# Varying a nanobody against a RelE/StbE family toxin

The target is a bacterial mRNA interferase toxin of the RelE/StbE family, from a type II toxin-antitoxin system.

Target sequence: MGYTEYGIVGPVMWEIYEHRRASKSLDRLPLELLKRYEKWKDIVRISGPAGLRLIKGFHDERLQGESDGHRSSRLNAQYRVIYKVQEQRVLVVIMDVTAHDYRRQ

Starting nanobody (VHH): DVQLVESGGGLVQPGGSLRLSCAASGFTSSFPAMGWFRQAPGKEREFIGAILWEDGSTYYEVSEKGRFTISRDNSKNTLYLQMNSLRPEDTAVYYCAAYRDLGDGLDQIYWGQGTLVTVSS

Predicted complex (target, then binder):
């Protein structure tokens, strides 16, 4: 089940686009992180990006500064998924998967 | 099969209080996490807070800390949201959500249909 701007109106499947930078980073990750990333994507596809905030371990948060309009979810203590949400397109764009801390830069 | 049913919404004056309930049904296992969201017209869905079913610990979006309290009733598989000091800005449809870890590949969040809270002078 998904949601729309005003709430849940029925089954809505979200689409995910991986930016090339993210795809390149993923090629080098250990299997355990890739499994967690796949779970992250499944939650987004089925339940929408809002559902990520229900899961405390992801620490999903809005980014500030030059990354304004982006969000971050943690895959572990080091790695994060950096992404944008395009609500009207029912689409999440994954911009990066990185150990870089976007909160201060 | 799995259902989340919110109740307790309605019209309340500024400064008032309201308690929302979310009853979970349709299966016997507990959810690892449940939580509350809200959505005002023309705005993004906003996270309020969640409770971890295993140990009862809670966490909240920073902006809502202090006015809203999440709790549960173990015997009824029911989640509550106590809202105090309500303001017109709190007007929204409030949604209950539950996370179910189904193992590899099928993690899922269930959503209720929502209950409307209107805060109006």

The site considered here includes the target's helical residues K39, I43, I46, S47, A50, G51, R53, L54, K56 and E87, with I55 and R62 in loops and R71 on a strand. It mixes aliphatic side chains with charged ones, mostly basic.

All structures and binding outcomes described here come from computation, not measurement. Residues are numbered sequentially along each chain, not by an antibody scheme. Every change is made in the nanobody, and each variant is built from and compared with the current lead, the best design so far. At first that is the starting design, which the model cannot place reliably on the target.

## Variant 1: Y59A

Y59A, in CDR2, is predicted to impair binding. Alanine removes the tyrosine's ring and hydroxyl, which may cost useful surface, but neither design is placed firmly enough to identify a lost contact.

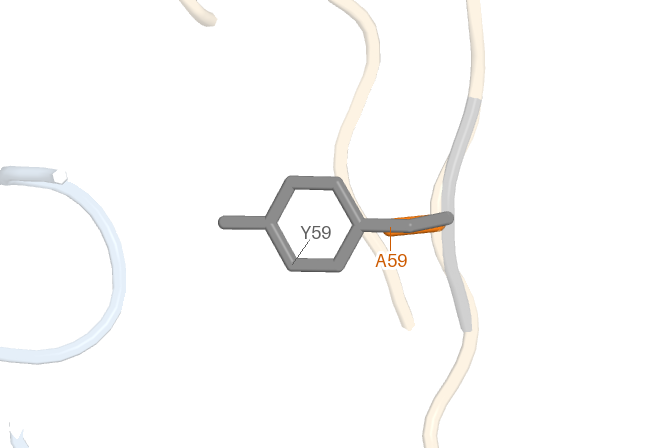
Y59A, with the old binder laid onto the new pose, shows the old side chain in gray and the new in orange; target residues, blue in close-ups, are too distant to be drawn. The close-ups each come from a single predicted structure, whose polar contacts are dashed; a bond that most other predictions lack is treated as absent in the text.

## Variant 2: A50R, G103I and I109R

With A50R in CDR2 and G103I and I109R in CDR3, predicted affinity is lower. The variant adds two positive charges and replaces a flexible glycine with a branched residue. The arginines might suit a basic site poorly, but the pose is uncertain and no change is isolated.

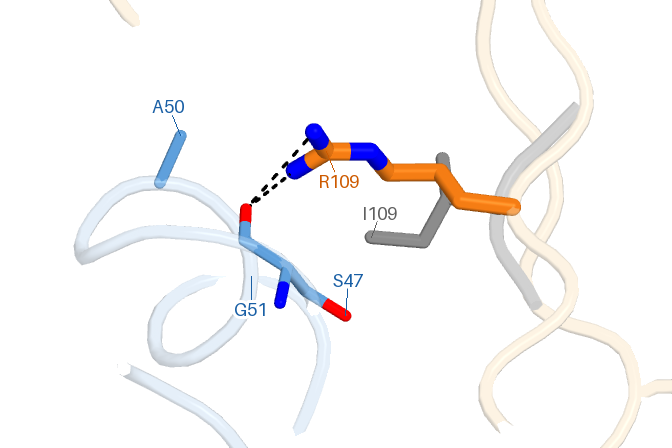
I109R is shown with target S47, A50 and G51, the old binder laid onto the new pose.

## Variant 3: Y59I, A97M and G103V

Combining Y59I in CDR2 with A97M and G103V in CDR3 is computed to be unfavorable. Position 59 stays hydrophobic but loses its ring, while two small residues grow. Without a dependable complex, these effects cannot be separated.

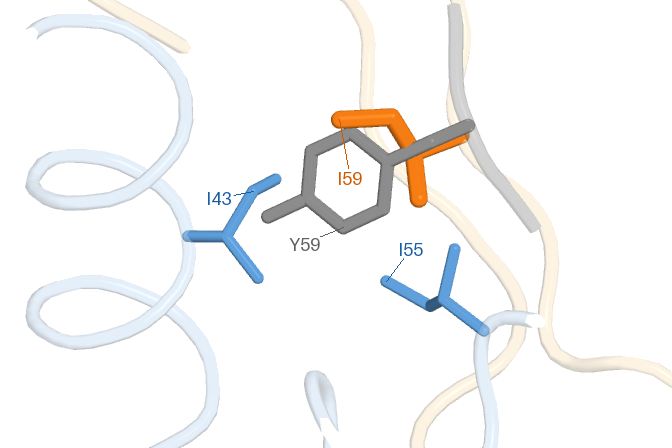
Y59I appears with target I43 and I55, the old binder overlaid on the new pose.

## Variant 4: G35I

G35I, at the end of CDR1, is expected to reduce affinity. Isoleucine needs more room than glycine and allows fewer backbone angles. Either could matter, although no trustworthy contacts show which.

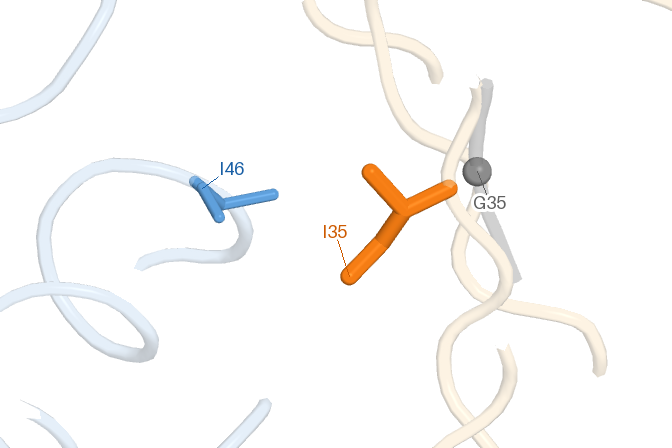
G35I is drawn with target I46, the old binder superposed on the new pose.

## Variant 5: A50D, D104P and Q108R

A nanobody carrying A50D in CDR2 and D104P and Q108R in CDR3 is less likely to bind, by the model. These changes redistribute charge and constrain the CDR3 backbone with a proline. The binding geometry remains unresolved, as does the cause.

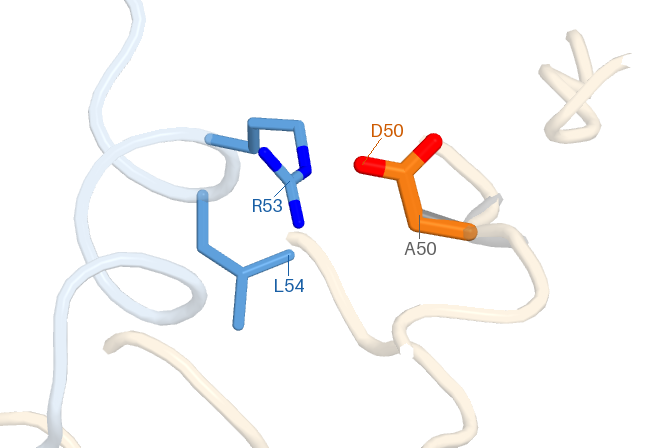
A50D is shown with target R53 and L54, the old binder laid onto the new pose.

## Variant 6: A33I

Predicted affinity is lower with A33I in CDR1. A methyl group becomes a larger, branched side chain, yet no dependable interface forms. Extra hydrophobic surface generally helps only where a partner can bury it.

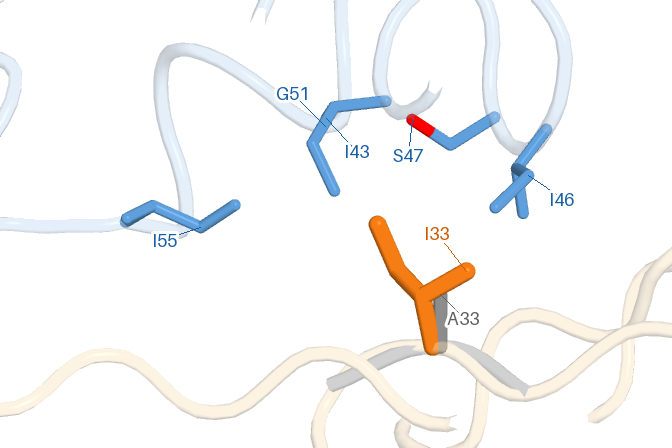
A33I appears with target I43, I46, S47, G51 and I55, the old binder overlaid on the new pose.

## Variant 7: G35Y, A98L and D107E

Together, G35Y in CDR1 and A98L and D107E in CDR3 are predicted to impair binding. Two small residues become bulky, and the acid at 107 lengthens by one carbon. The result echoes G35I, but with three changes and an uncertain pose, the tyrosine cannot be singled out.

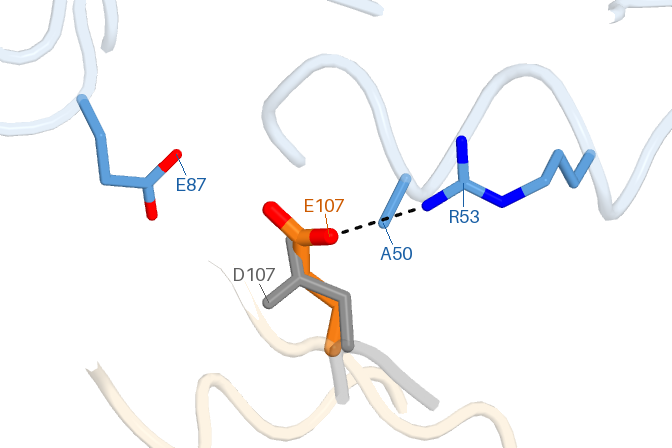
D107E is drawn with target A50, R53 and E87, the old binder superposed on the new pose.

## Variant 8: A97V

A97V, at the base of CDR3, is computed to be unfavorable. Residues here usually help support the loop, so added bulk may disturb it. That inference also fits the variant containing A97M, though no reliable contacts confirm it.

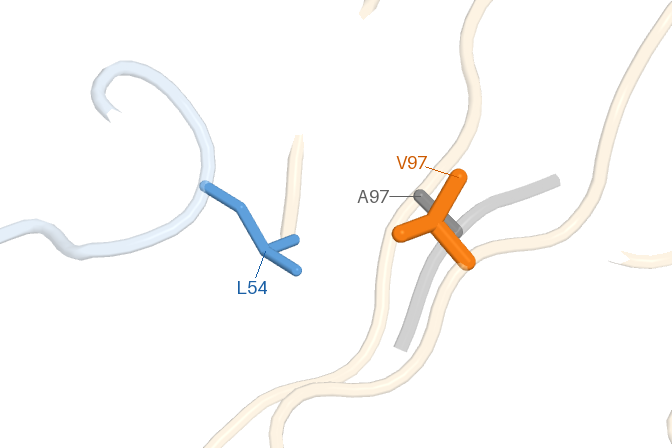
A97V is shown with target L54.

## Variant 9: G103F, D107I and I109K

The CDR3 changes G103F, D107I and I109K are expected to reduce affinity. The loop becomes more hydrophobic at 103 and 107, loses an acid and gains a base. The model still finds no convincing placement, so contacts offer no explanation.

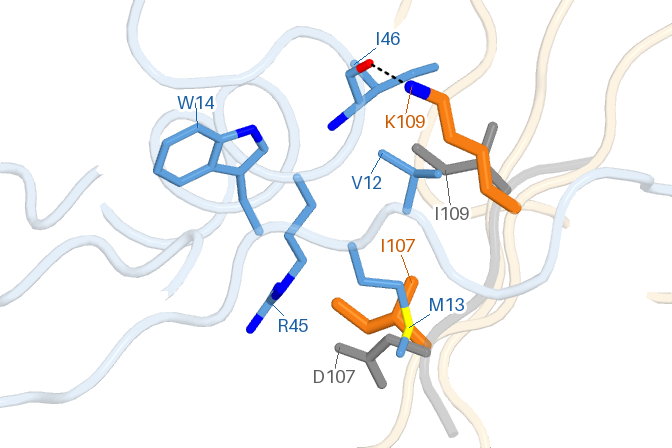
I109K and D107I appear with target V12, M13, W14, R45 and I46, the old binder laid onto the new pose.

## Variant 10: Y59V

Y59V makes the nanobody less likely to bind, by the model. Its contacts are uncertain, but alanine and valine have now each fallen short of tyrosine on their own. This suggests that a small hydrophobic group cannot stand in for the ring in CDR2.

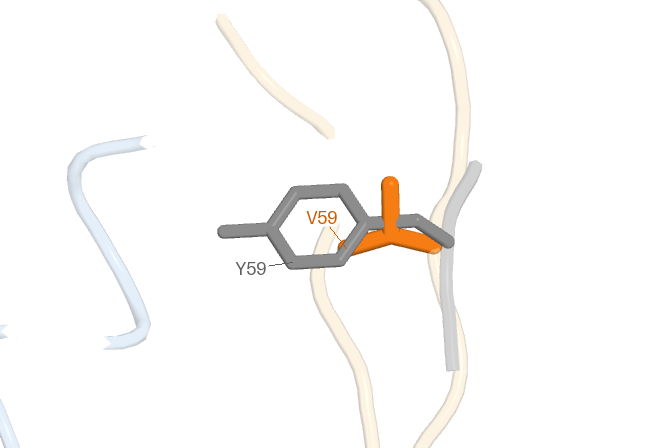
Y59V is shown with the old binder overlaid on the new pose and no target residue near enough to draw.

## Variant 11: I109S

Changing CDR3 by I109S is predicted to impair binding. Serine offers a hydroxyl but much less nonpolar surface. Losing that surface is a plausible cost, though neither pose is secure enough to show it.

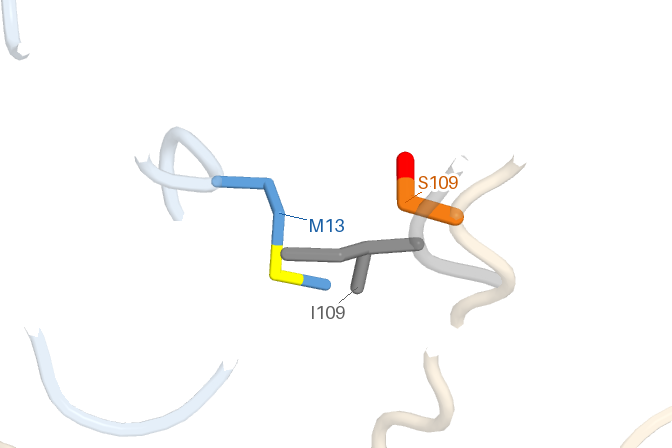
I109S is drawn with target M13, the old binder superposed on the new pose.

## Variant 12: A33L

With A33L in CDR1, predicted affinity is lower. Leucine branches farther from the backbone than isoleucine, yet both fall short of alanine. Size may therefore matter more than shape here, a tentative reading without a settled interface.

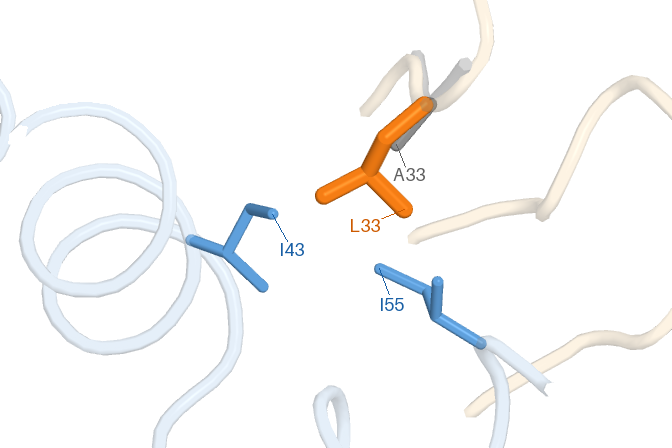
A33L appears with target I43 and I55, the old binder laid onto the new pose.

## Variant 13: I109D

I109D in CDR3 is computed to be unfavorable. Aspartate is short, charged and costly to remove from water. No firm contacts explain the result, but like I109S it suggests a preference for a nonpolar residue here.

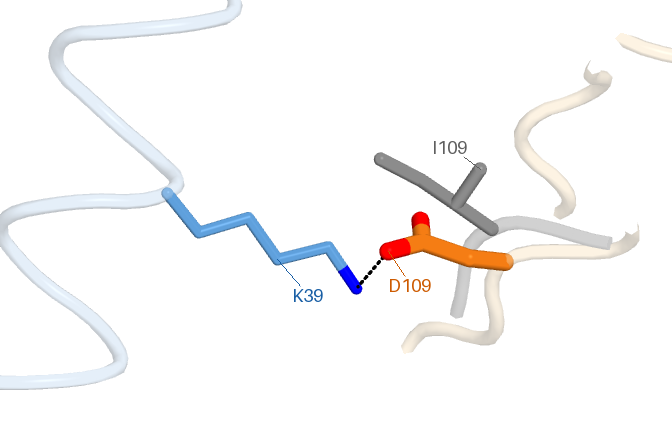
I109D is shown with target K39, the old binder overlaid on the new pose.

## Variant 14: D107M

D107M in CDR3 is expected to reduce affinity. Exchanging the acid for a flexible, nonpolar chain leaves the placement in doubt, so the loss cannot be traced to a contact. The starting design is still the current lead, with no change carried forward.

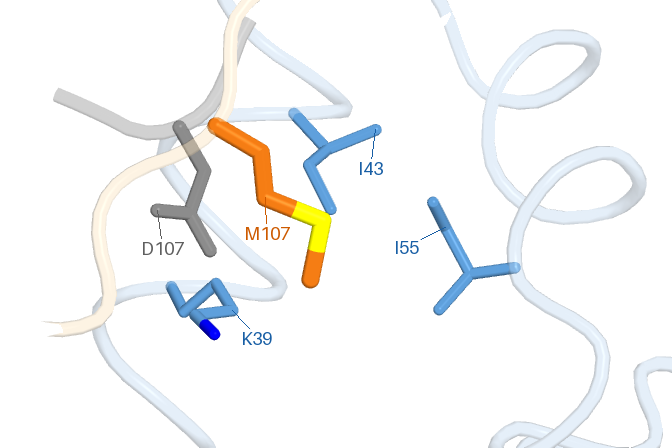
D107M is drawn with target K39, I43 and I55.

## Variant 15: P32Y, Y59W and G105N

P32Y in CDR1, Y59W in CDR2 and G105N in CDR3 are together predicted to improve binding greatly. All three are carried forward into the current lead.

The old residues had no dependable contacts, whereas the new ones sit in a defined interface. Nanobody Y32 lies against target L54 and I55 and hydrogen bonds to the backbone of target K56. Nanobody W59 rests on target L54 and K56 and hydrogen bonds to the backbone of target R53. Nanobody N105 touches target D42.

Tyrosine and tryptophan each pair a broad ring with a hydrogen bond donor, which plausibly suits a stretch offering both aliphatic side chains and accessible backbone. Because the changes arrive together, none can take the credit alone.

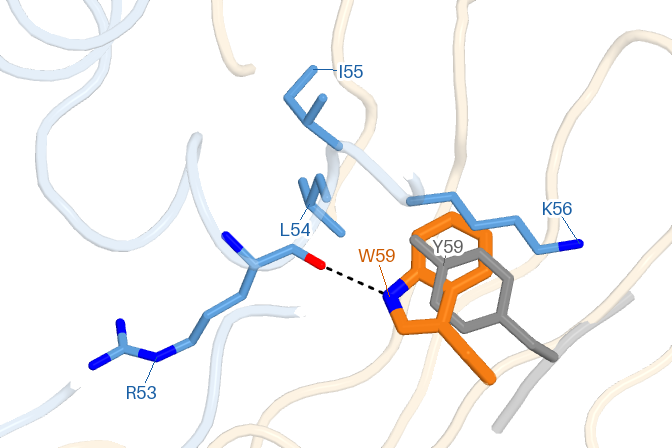
Y59W is shown with target R53, L54, I55 and K56.

## Variant 16: G35P

G35P in CDR1 leaves the nanobody far less likely to bind, by the model, so glycine stays. The glycine only grazes target L54, while proline makes fuller contact with it, but in a different binding pose.

Proline restricts the backbone and lacks an amide hydrogen, so it may distort the nanobody's binding face. Taken with the isoleucine and tyrosine variants, this suggests that position 35 needs glycine's small size or flexibility. A closer local contact need not make a better interface.

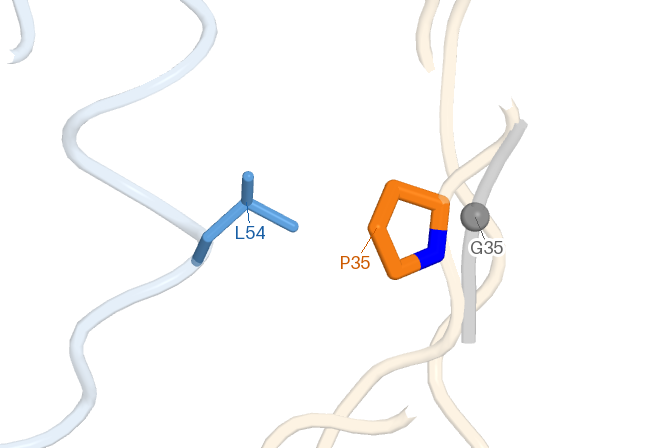
G35P appears with target L54, the old binder laid onto the new pose.

## Variant 17: D107F

Predicted affinity is higher with D107F in CDR3, and this variant becomes the current lead. The aspartate formed a salt bridge with target K39. Phenylalanine gives that up and lies against target K39 and I43 as the pose shifts.

An exposed salt bridge often contributes little because water competes for both charges. Covering an isoleucine and the hydrocarbon part of a lysine may be worth more. The earlier variants containing D107M and D107I were built on the poorly placed starting design, so the contrast could reflect the ring's shape, the established interface around it, or both.

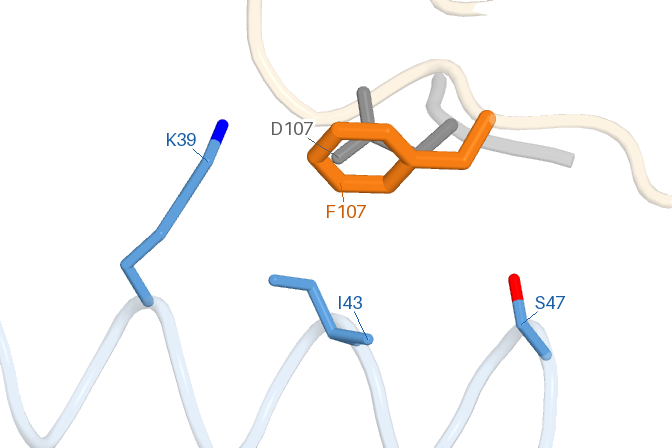
D107F is drawn with target K39, I43 and S47.

## Variant 18: Y32E, W59M and I109Q

Y32E in CDR1, W59M in CDR2 and I109Q in CDR3 are expected to reduce affinity sharply, and none is kept. In the current lead, Y32 contacts target I55 and I109 contacts target S47, while W59 covers target L54 and K56 and hydrogen bonds to the backbone of target R53. After the changes, the model can no longer place the nanobody with confidence.

Glutamate puts a charge where a ring met a hydrophobic side chain, methionine cannot donate tryptophan's hydrogen bond, and glutamine makes position 109 polar. Any of these could contribute.

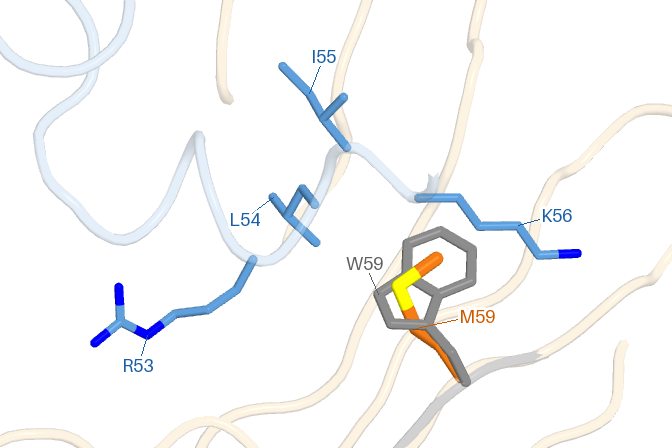
W59M is shown with target R53, L54, I55 and K56, the variant laid onto the earlier design's pose.

## Variant 19: Y99L

Y99L in CDR3 is computed to be favorable and is carried forward. Leucine contacts target L54 and I55, just as tyrosine did, so its own partners do not explain the gain.

The pose shifts, however, and contacts appear elsewhere. The backbones of nanobody F107 and I109 both hydrogen bond to target S47, and F107 now reaches target I55. The smaller leucine may preserve the hydrophobic contact while letting CDR3 settle more closely against the target.

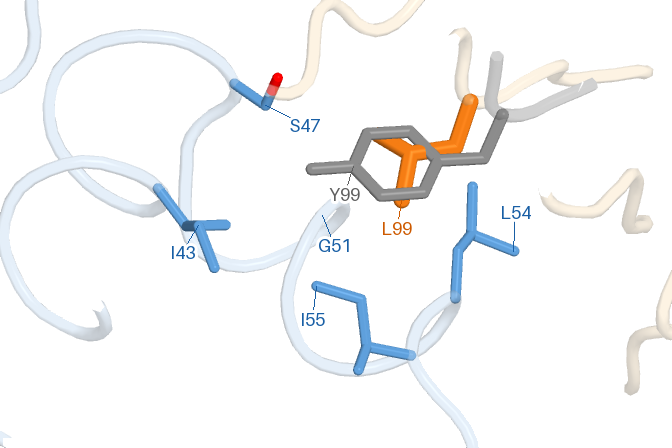
Y99L appears with target I43, S47, G51, L54 and I55.

## The design with P32Y, Y59W, Y99L, G105N and D107F

Variant 19 is the best design overall. Its predicted affinity is far higher than that of the starting nanobody, and its interface is modelled with confidence.

Final sequence: DVQLVESGGGLVQPGGSLRLSCAASGFTSSFYAMGWFRQAPGKEREFIGAILWEDGSTWYEVSEKGRFTISRDNSKNTLYLQMNSLRPEDTAVYYCAALRDLGDNLFQIYWGQGTLVTVSS

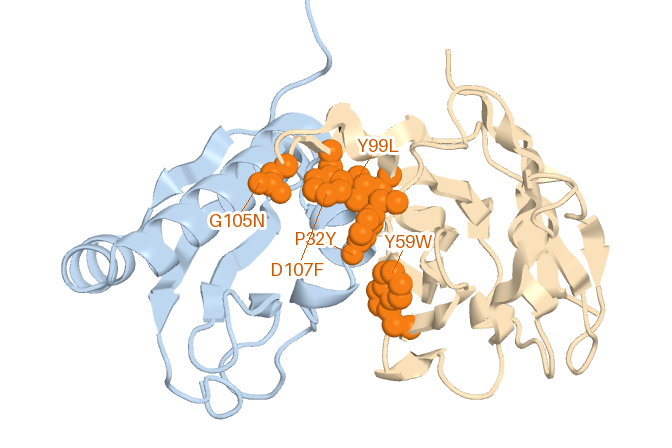
The whole final complex shows the target in pale blue and the nanobody in pale orange, with side chains that differ from the start as orange spheres.

## What this target wants from a binder

The predictions favor hydrophobic cover over target L54 and I55. That means aromatic residues at nanobody positions 32 and 59, with W59 also hydrogen bonding to the target backbone, and leucine over tyrosine at 99. Support for Y32, W59 and N105, which finally rests against target K39, comes from combined changes.

In CDR3, they favor phenylalanine at 107 against target I43 and I55, and isoleucine at 109 against target S47, A50 and L54, with both backbones hydrogen bonding to target S47.

Unchanged residues complete the modelled interface, although no variant tests them. Framework F37 and W111 meet target A50, F37 also touches target L54, and framework F47 lies against target R53. Nanobody S57 hydrogen bonds to target K56, and nanobody E61 forms a salt bridge with target R71.

The predictions disfavor replacing nanobody G35, removing the ring at 59, enlarging A33 or A97, and making 109 polar or charged. Much of that evidence comes from designs with uncertain poses, so it is best treated as a caution. Overall, they favor well-fitted nonpolar side chains, supported by backbone hydrogen bonds and by small neighbors that leave them room.